The binder, a nanobody, covered a surface of a CHY-type domain-containing protein from Bacillales formed mainly by the target's N-terminal strand and the long loop after it. This surface offered an exposed backbone edge and hydrophobic side chains set among charged ones.

Target sequence: MKIYGFPVDEQGRCKHYYGQNDIVSIKFKCCRKYYPCYKCHKEAAKHHTELWRKEEFHKKAILCGECKHEISIESYLRNGKCHHCTAFFNPHCSKHYHLYFDSTE

Starting nanobody: EVQLLESGGGEVQPGGSLRLSCAASGFTLSLLITSWYRQAPGKQREWVSVILPDGTTLYAESVKGRFTISRDNAKNTLYLQMSSLRAEDTAVYYCTSFRIVGEELVIGATYWGQGTLVTVKP

Modelled complex:
Amino acid sequence: MKIYGFPVDEQGRCKHYYGQNDIVSIKFKCCRKYYPCYKCHKEAAKHHTELWRKEEFHKKAILCGECKHEISIESYLRNGKCHHCTAFFNPHCSKHYHLYFDSTE
Amino acid sequence: EVQLLESGGGEVQPGGSLRLSCAASGFTLSLLITSWYRQAPGKQREWVSVILPDGTTLYAESVKGRFTISRDNAKNTLYLQMSSLRAEDTAVYYCTSFRIVGEELVIGATYWGQGTLVTVKP
């Protein structure tokens, strides 16, 4: 399992977001690679960003930095914590969901 | 053989200072991402600070302005200068390091020290 961009630890903190609960990495639809955040992808990737569509939210595209299990997008959007290990995720990440996921039908 | 050995922990009064050291053998710290973590009794492990190979430092909000991470490349040693210590800083402090190859982090390649106890008296 590899994390791309500018991570500063194995839990998915990066140079842009390094709070205690910044432990989520996101698989980008366009390249199927895990990045700690949208800024890491924007700065490191040399391609356009594609958003996951609502019909794709069953797919596992979220990496929990505490337990290293992959989580479905729908589970991530529904919960503020990992359903596998109960680690809490940063609740303010919801402000950036539109940069990864397209919830429109 | 890769080893990280923390030292410098002890008891201190609130508002006091301590300097933690992490001596490394078996690898060159200046080529790695090296960090401090801490774990208080009954709590989850908390990220504290990191120094990157290029010398960039980052701090958890709870310690920013009070703690300083540094690296002495000649001694292959990582430091954490702690000042203005509070009771909530009481924890076992761990030194960690891991390797990035290119722009990729490979999960499971982190080395941990044994820890050094810091106790800030109530």

All structures were predicted, and the effect of each swap was judged from the modelled interface rather than measured. Residues are numbered sequentially along each chain, not by an antibody scheme.

In the starting model, the binder's CDR3 paired with the backbone of target M1 and I3 and hydrogen-bonded to target E10. Binder I33, V50, L52 and F98 gathered around target V8, while binder W47 and L58 lay against target Y18. This design served as the first lead, and each mutant was made from, and compared with, the current lead.

## Mutant 1: L52I

L52I in CDR2 was computed to be neutral and was not kept. Leucine had rested against target V8, whereas isoleucine only grazed it, suggesting that this contact contributed little.

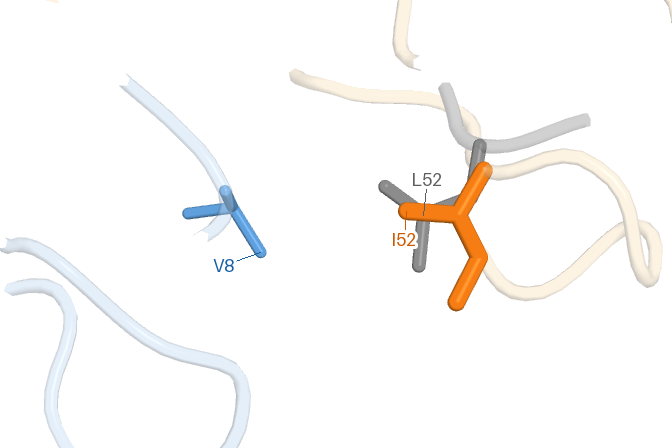
L52I beside target V8, with the old side chain in gray, the new one in orange and the target in blue. The close-ups each come from a single predicted structure, whose polar contacts are dashed; a bond that most other predictions lack is treated as absent in the text.

## Mutant 2: F98R and G108P

The CDR3 swaps F98R and G108P were computed to be strongly unfavorable. F98 had packed against target V8 and D9, and the G108 backbone had hydrogen-bonded to target E10. The mutant could not be placed reliably on the target. A charge beside valine and proline's lack of an amide hydrogen were both plausible causes.

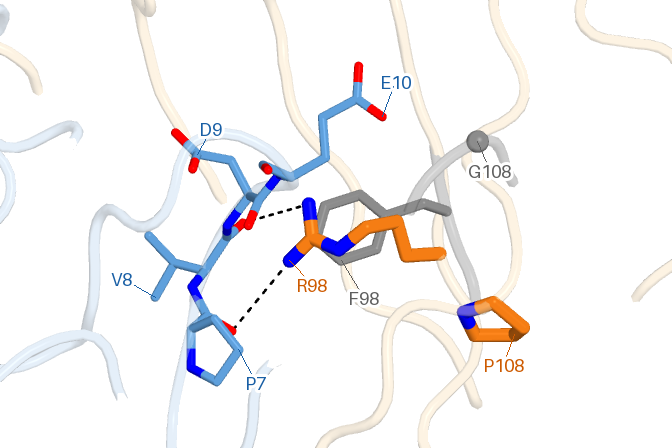
F98R and G108P with target P7, V8, D9 and E10.

## Mutant 3: L58V and Y59R

Combining L58V and Y59R in CDR2 gave a strongly unfavorable prediction. L58 had leaned on target Y18, which binder Y59 only brushed. With no dependable model of the new complex, the contacts could not show which swap was responsible.

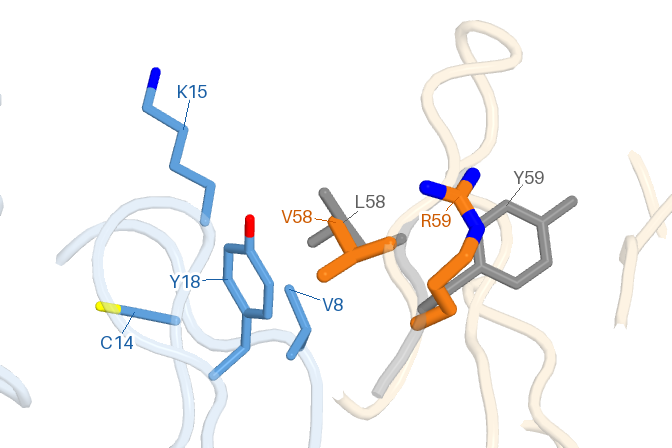
L58V and Y59R with target V8, C14, K15 and Y18.

## Mutant 4: L105I

L105I in CDR3 made essentially no computed difference, and the lead stayed unchanged. Isoleucine preserved the backbone pairing with target I3 and the packing against target P7, but not that against D9 and E10. The backbone bonds from binder G108 and A109 to target E10 also disappeared, apparently at little cost.

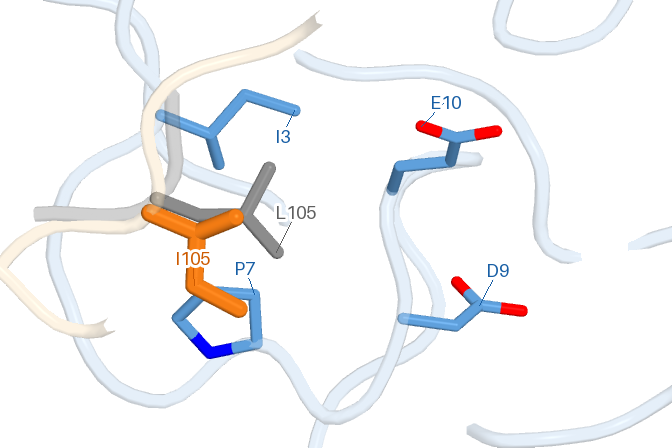
L105I with target I3, P7, D9 and E10.

## Mutant 5: L58W

The CDR2 swap L58W was computed to be unfavorable. Leucine had contacted target Y18, and tryptophan reached target V8 and K15 as well. The wider contact did not explain the decline, although the rigid indole may have fitted this site poorly.

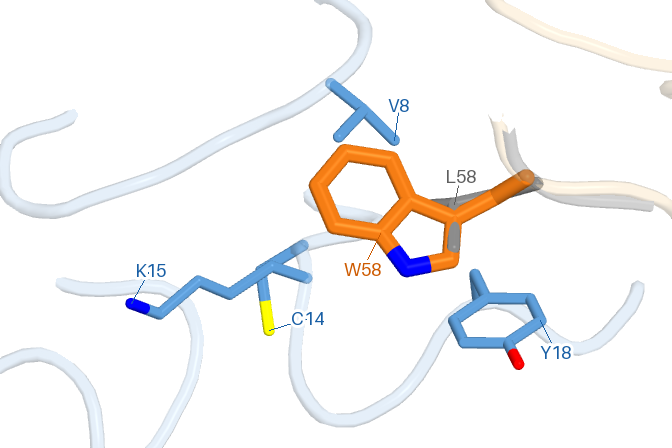
L58W with target V8, C14, K15 and Y18.

## Mutant 6: E103F

E103F in CDR3 was computed to be favorable, and this mutant became the current lead. Glutamate had only skimmed target I3, Y4, G5 and A44. Phenylalanine settled against target G5, F6 and the helix residue A44, and its backbone hydrogen-bonded to that of G5. The ring probably suited this nonpolar patch better than a carboxylate, which is costly to remove from water.

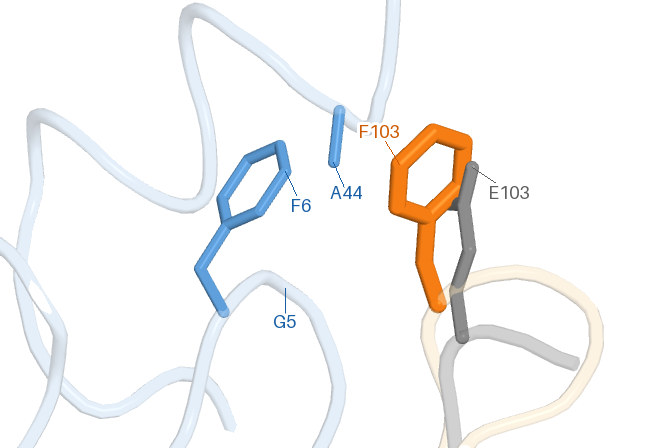
E103F with target G5, F6 and A44.

## Mutant 7: I100L and A109N

Together, I100L and A109N in CDR3 were favorable in the computation, and both were carried forward. Leucine lay against target P7 as isoleucine had, and residue 109 kept its backbone bond to target E10. Binder E46 lost contact with target Q20. These changes offered no clear reason for the gain.

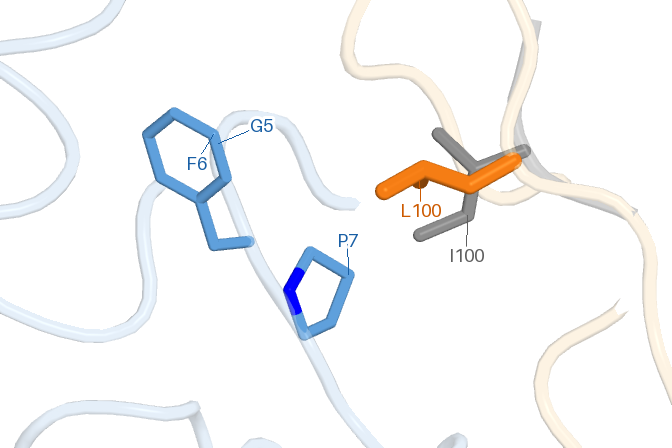
I100L with target G5, F6 and P7.

## Mutant 8: P53R and N109A

P53R in CDR2, paired with the CDR3 reversion N109A, was computed to be neutral, so the lead retained P53 and N109. Neither residue at 53 engaged the target consistently, and alanine made the same backbone bond to target E10 as asparagine. This hinted that the asparagine side chain was dispensable, unless the swaps offset each other.

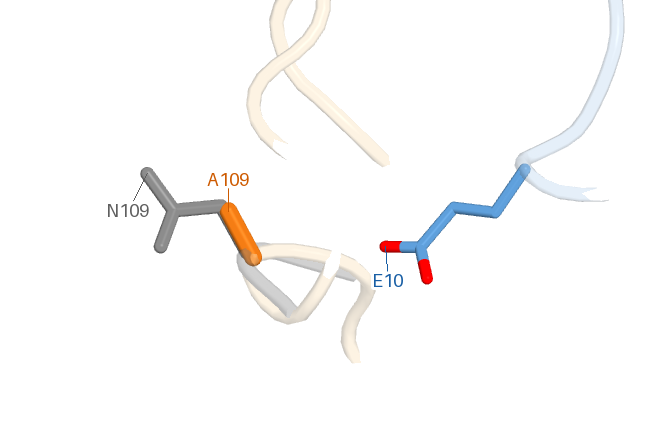
N109A with target E10.

## Mutant 9: V50G and L58V

The prediction for V50G with L58V, both in CDR2, was unfavorable. Glycine gave up the contact of V50 with target V8, while V58 kept target Y18 and added V8. Binder I33, S35 and W47 gained contacts around target P7 and V8, but binder F98 left V8, L100 left P7, and F103 lost its backbone bond to target G5. The smaller side chains may have let the target shift away from CDR3.

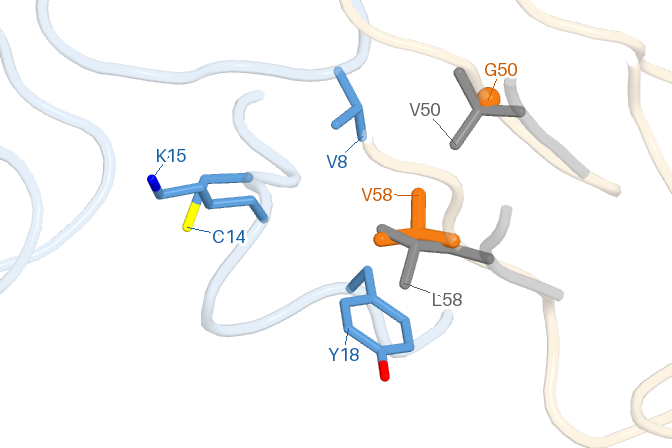
V50G and L58V with target V8, C14, K15 and Y18.

## Mutant 10: L32Y and I33T

The CDR1 swaps L32Y and I33T were computed to be favorable and joined the current lead. Residue 32 made no lasting target contact before or after, and threonine touched target V8 as isoleucine had. Binder F98 no longer packed against target D9. The contacts left the improvement unexplained, and neither swap could be credited alone.

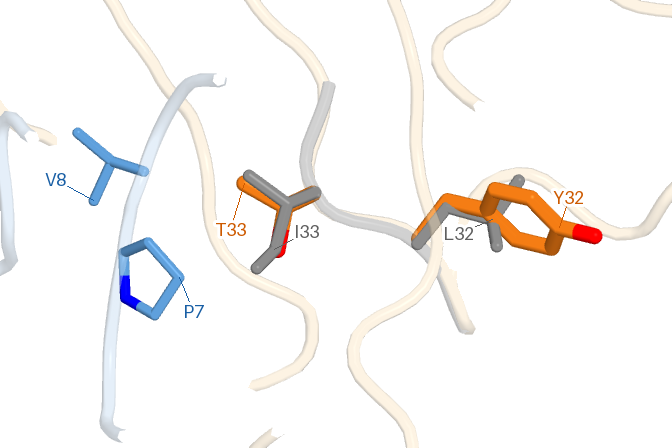
L32Y and I33T with target P7 and V8.

## Mutant 11: F103E

Restoring glutamate in CDR3 with F103E was computed to be strongly unfavorable. The packing against target G5, F6 and A44 and the backbone bond to G5 gave way to glancing contact with target Y4 and G5. Binder F98 and L105 regained target D9 without making up the loss. The result reinforced the inference that this patch preferred a hydrophobic ring to an acid.

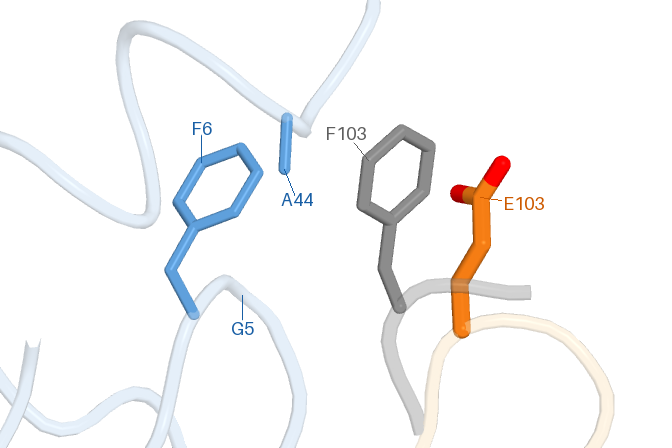
F103E with target G5, F6 and A44.

## Mutant 12: E104W and L105H

For E104W with L105H in CDR3, the computed effect was strongly unfavorable. Tryptophan still lay against target K2 and Y4 but could not replace glutamate's salt bridge to K2. Histidine kept the backbone pairing with target I3 and the contact with P7, but lost E10. Neighboring binder residues F103, V106 and N109 also shed contacts. The missing charge pair, the more polar residue beside target P7, or both could have been responsible.

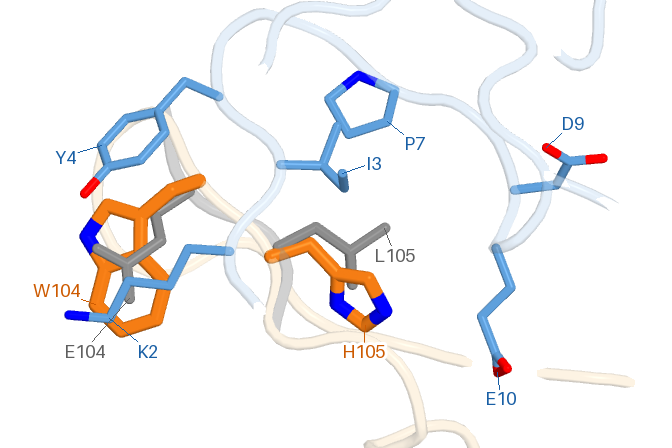
E104W and L105H with target K2, I3, Y4, P7, D9 and E10.

## Mutant 13: F98W

F98W in CDR3 was computed to be strongly unfavorable. Where phenylalanine had packed against target V8 alone, tryptophan spanned target P7, V8 and D9 and hydrogen-bonded to the V8 backbone. However, binder T33 lost its contact with V8, so the larger ring may have crowded a cluster that was already well filled.

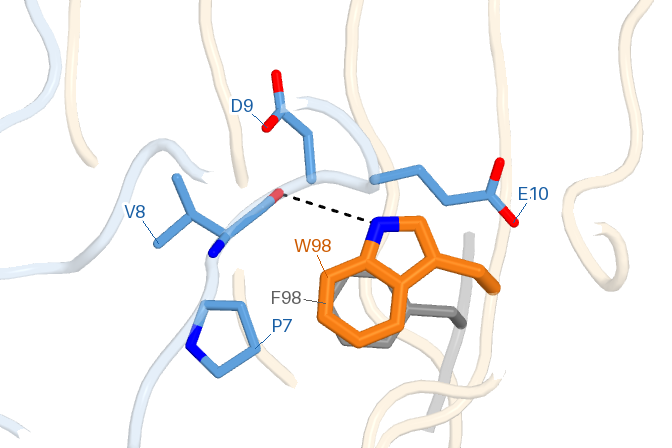
F98W with target P7, V8, D9 and E10.

## Mutant 14: L58K and I107V

L58K in CDR2 and I107V in CDR3 were jointly computed to be unfavorable. Leucine had contacted target K15 and Y18 in the current lead, whereas lysine kept only Y18. Valine preserved the backbone bond to target M1 and the packing against M1, I3 and K68. Repulsion from target K15 or looser packing by the shorter valine might have accounted for the decline.

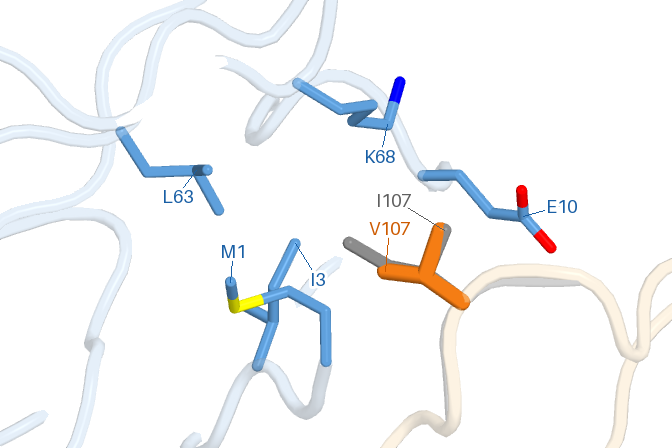
I107V with target M1, I3, E10, L63 and K68.

## Mutant 15: N109Y

The CDR3 swap N109Y gave an unfavorable prediction. The backbone bond to target E10 persisted and the ring found no new partner, so the contacts did not reveal the cause. Since alanine and asparagine had both been accommodated, bulk was a possible factor.

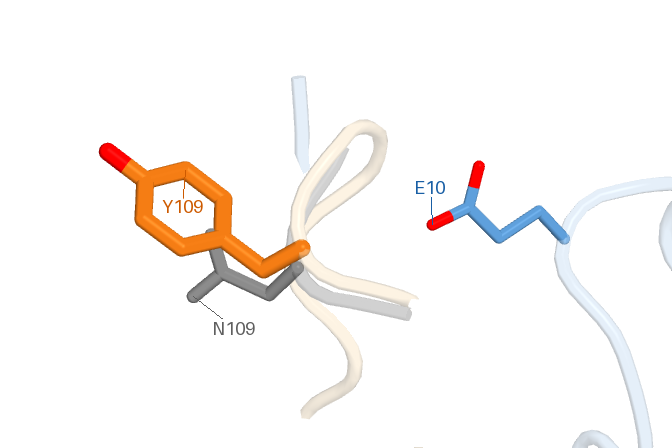
N109Y with target E10.

## Mutant 16: L105G

L105G in CDR3 was computed to be strongly unfavorable. Backbone pairing with target I3 survived, but packing against target P7 and E10 vanished, as did the backbone bonds from binder N109 and T110 to E10. Isoleucine had earlier lost E10 contacts without penalty while still covering P7, so the uncovered proline or glycine's flexibility seemed the likelier cause.

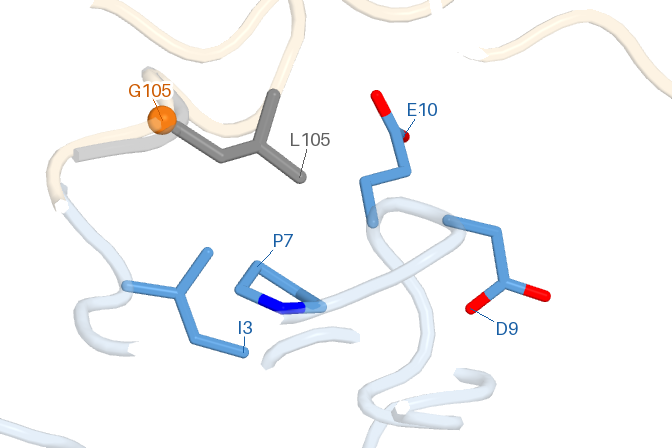
L105G with target I3, P7, D9 and E10.

## Mutant 17: F98A and F103G

The CDR3 pair F98A and F103G was computed to be unfavorable. Alanine lost target V8 and scarcely reached E10, while glycine gave up the backbone bond to target G5 and the packing against G5, F6 and A44. Other contacts rearranged, with binder L100 leaving target P7 and binder R45 forming a salt bridge to target E66. Such new contacts may have partly cushioned the loss of both rings.

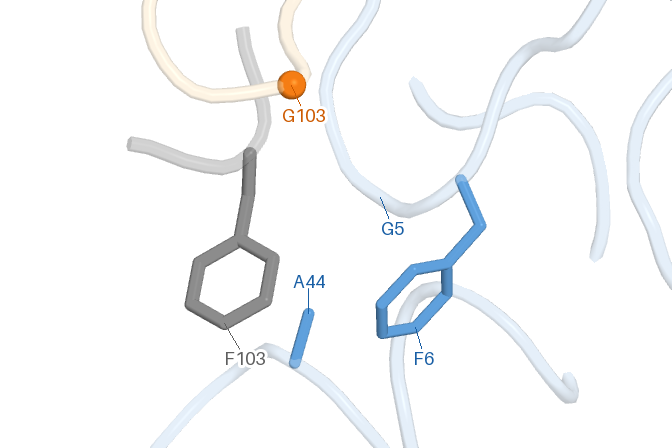
F103G with target G5, F6 and A44.

## Final design and target preferences

Mutant 10 ranked best overall, carrying L32Y, I33T, I100L, E103F and A109N. It was computed to be far more favorable than the start, and its interface was modelled with confidence.

Final nanobody: EVQLLESGGGEVQPGGSLRLSCAASGFTLSLYTTSWYRQAPGKQREWVSVILPDGTTLYAESVKGRFTISRDNAKNTLYLQMSSLRAEDTAVYYCTSFRLVGFELVIGNTYWGQGTLVTVKP

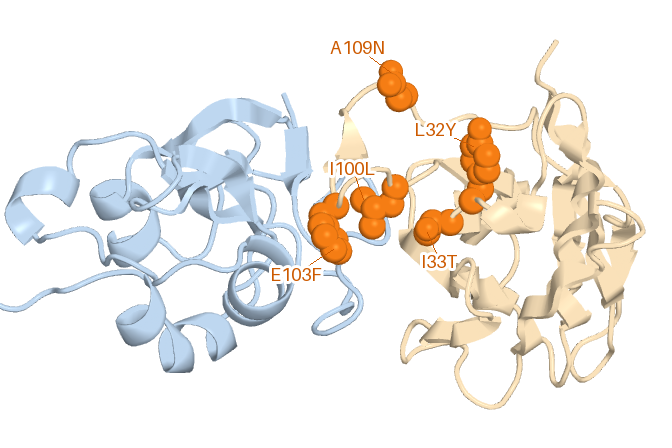
The final complex, with the target in pale blue, the binder in pale orange and side chains that differ from the start as orange spheres.

The predictions favored a CDR3 whose backbone paired with target M1, I3 and G5 while its side chains covered the adjoining nonpolar surface. The clearest preferences in the binder were phenylalanine at 103, against target G5, F6 and A44, and leucine or isoleucine at 105, over target P7. Phenylalanine at 98, beside target V8, and leucine at 58, against target K15 and Y18, each outranked tryptophan.

Paired swaps gave more tentative support to binder V50 on target V8, binder E104 opposite target K2, and binder I107 against target M1, I3 and K68. The framework residues Y37 and W47 also contacted the target but were never varied. The predictions argued against an acid at 103, glycine at 105 and bulky rings at 58 or 109, as well as combinations that placed a positive charge at 58 or 98. Around target V8, they favored side chains of fitting size over larger ones that simply touched more of the target.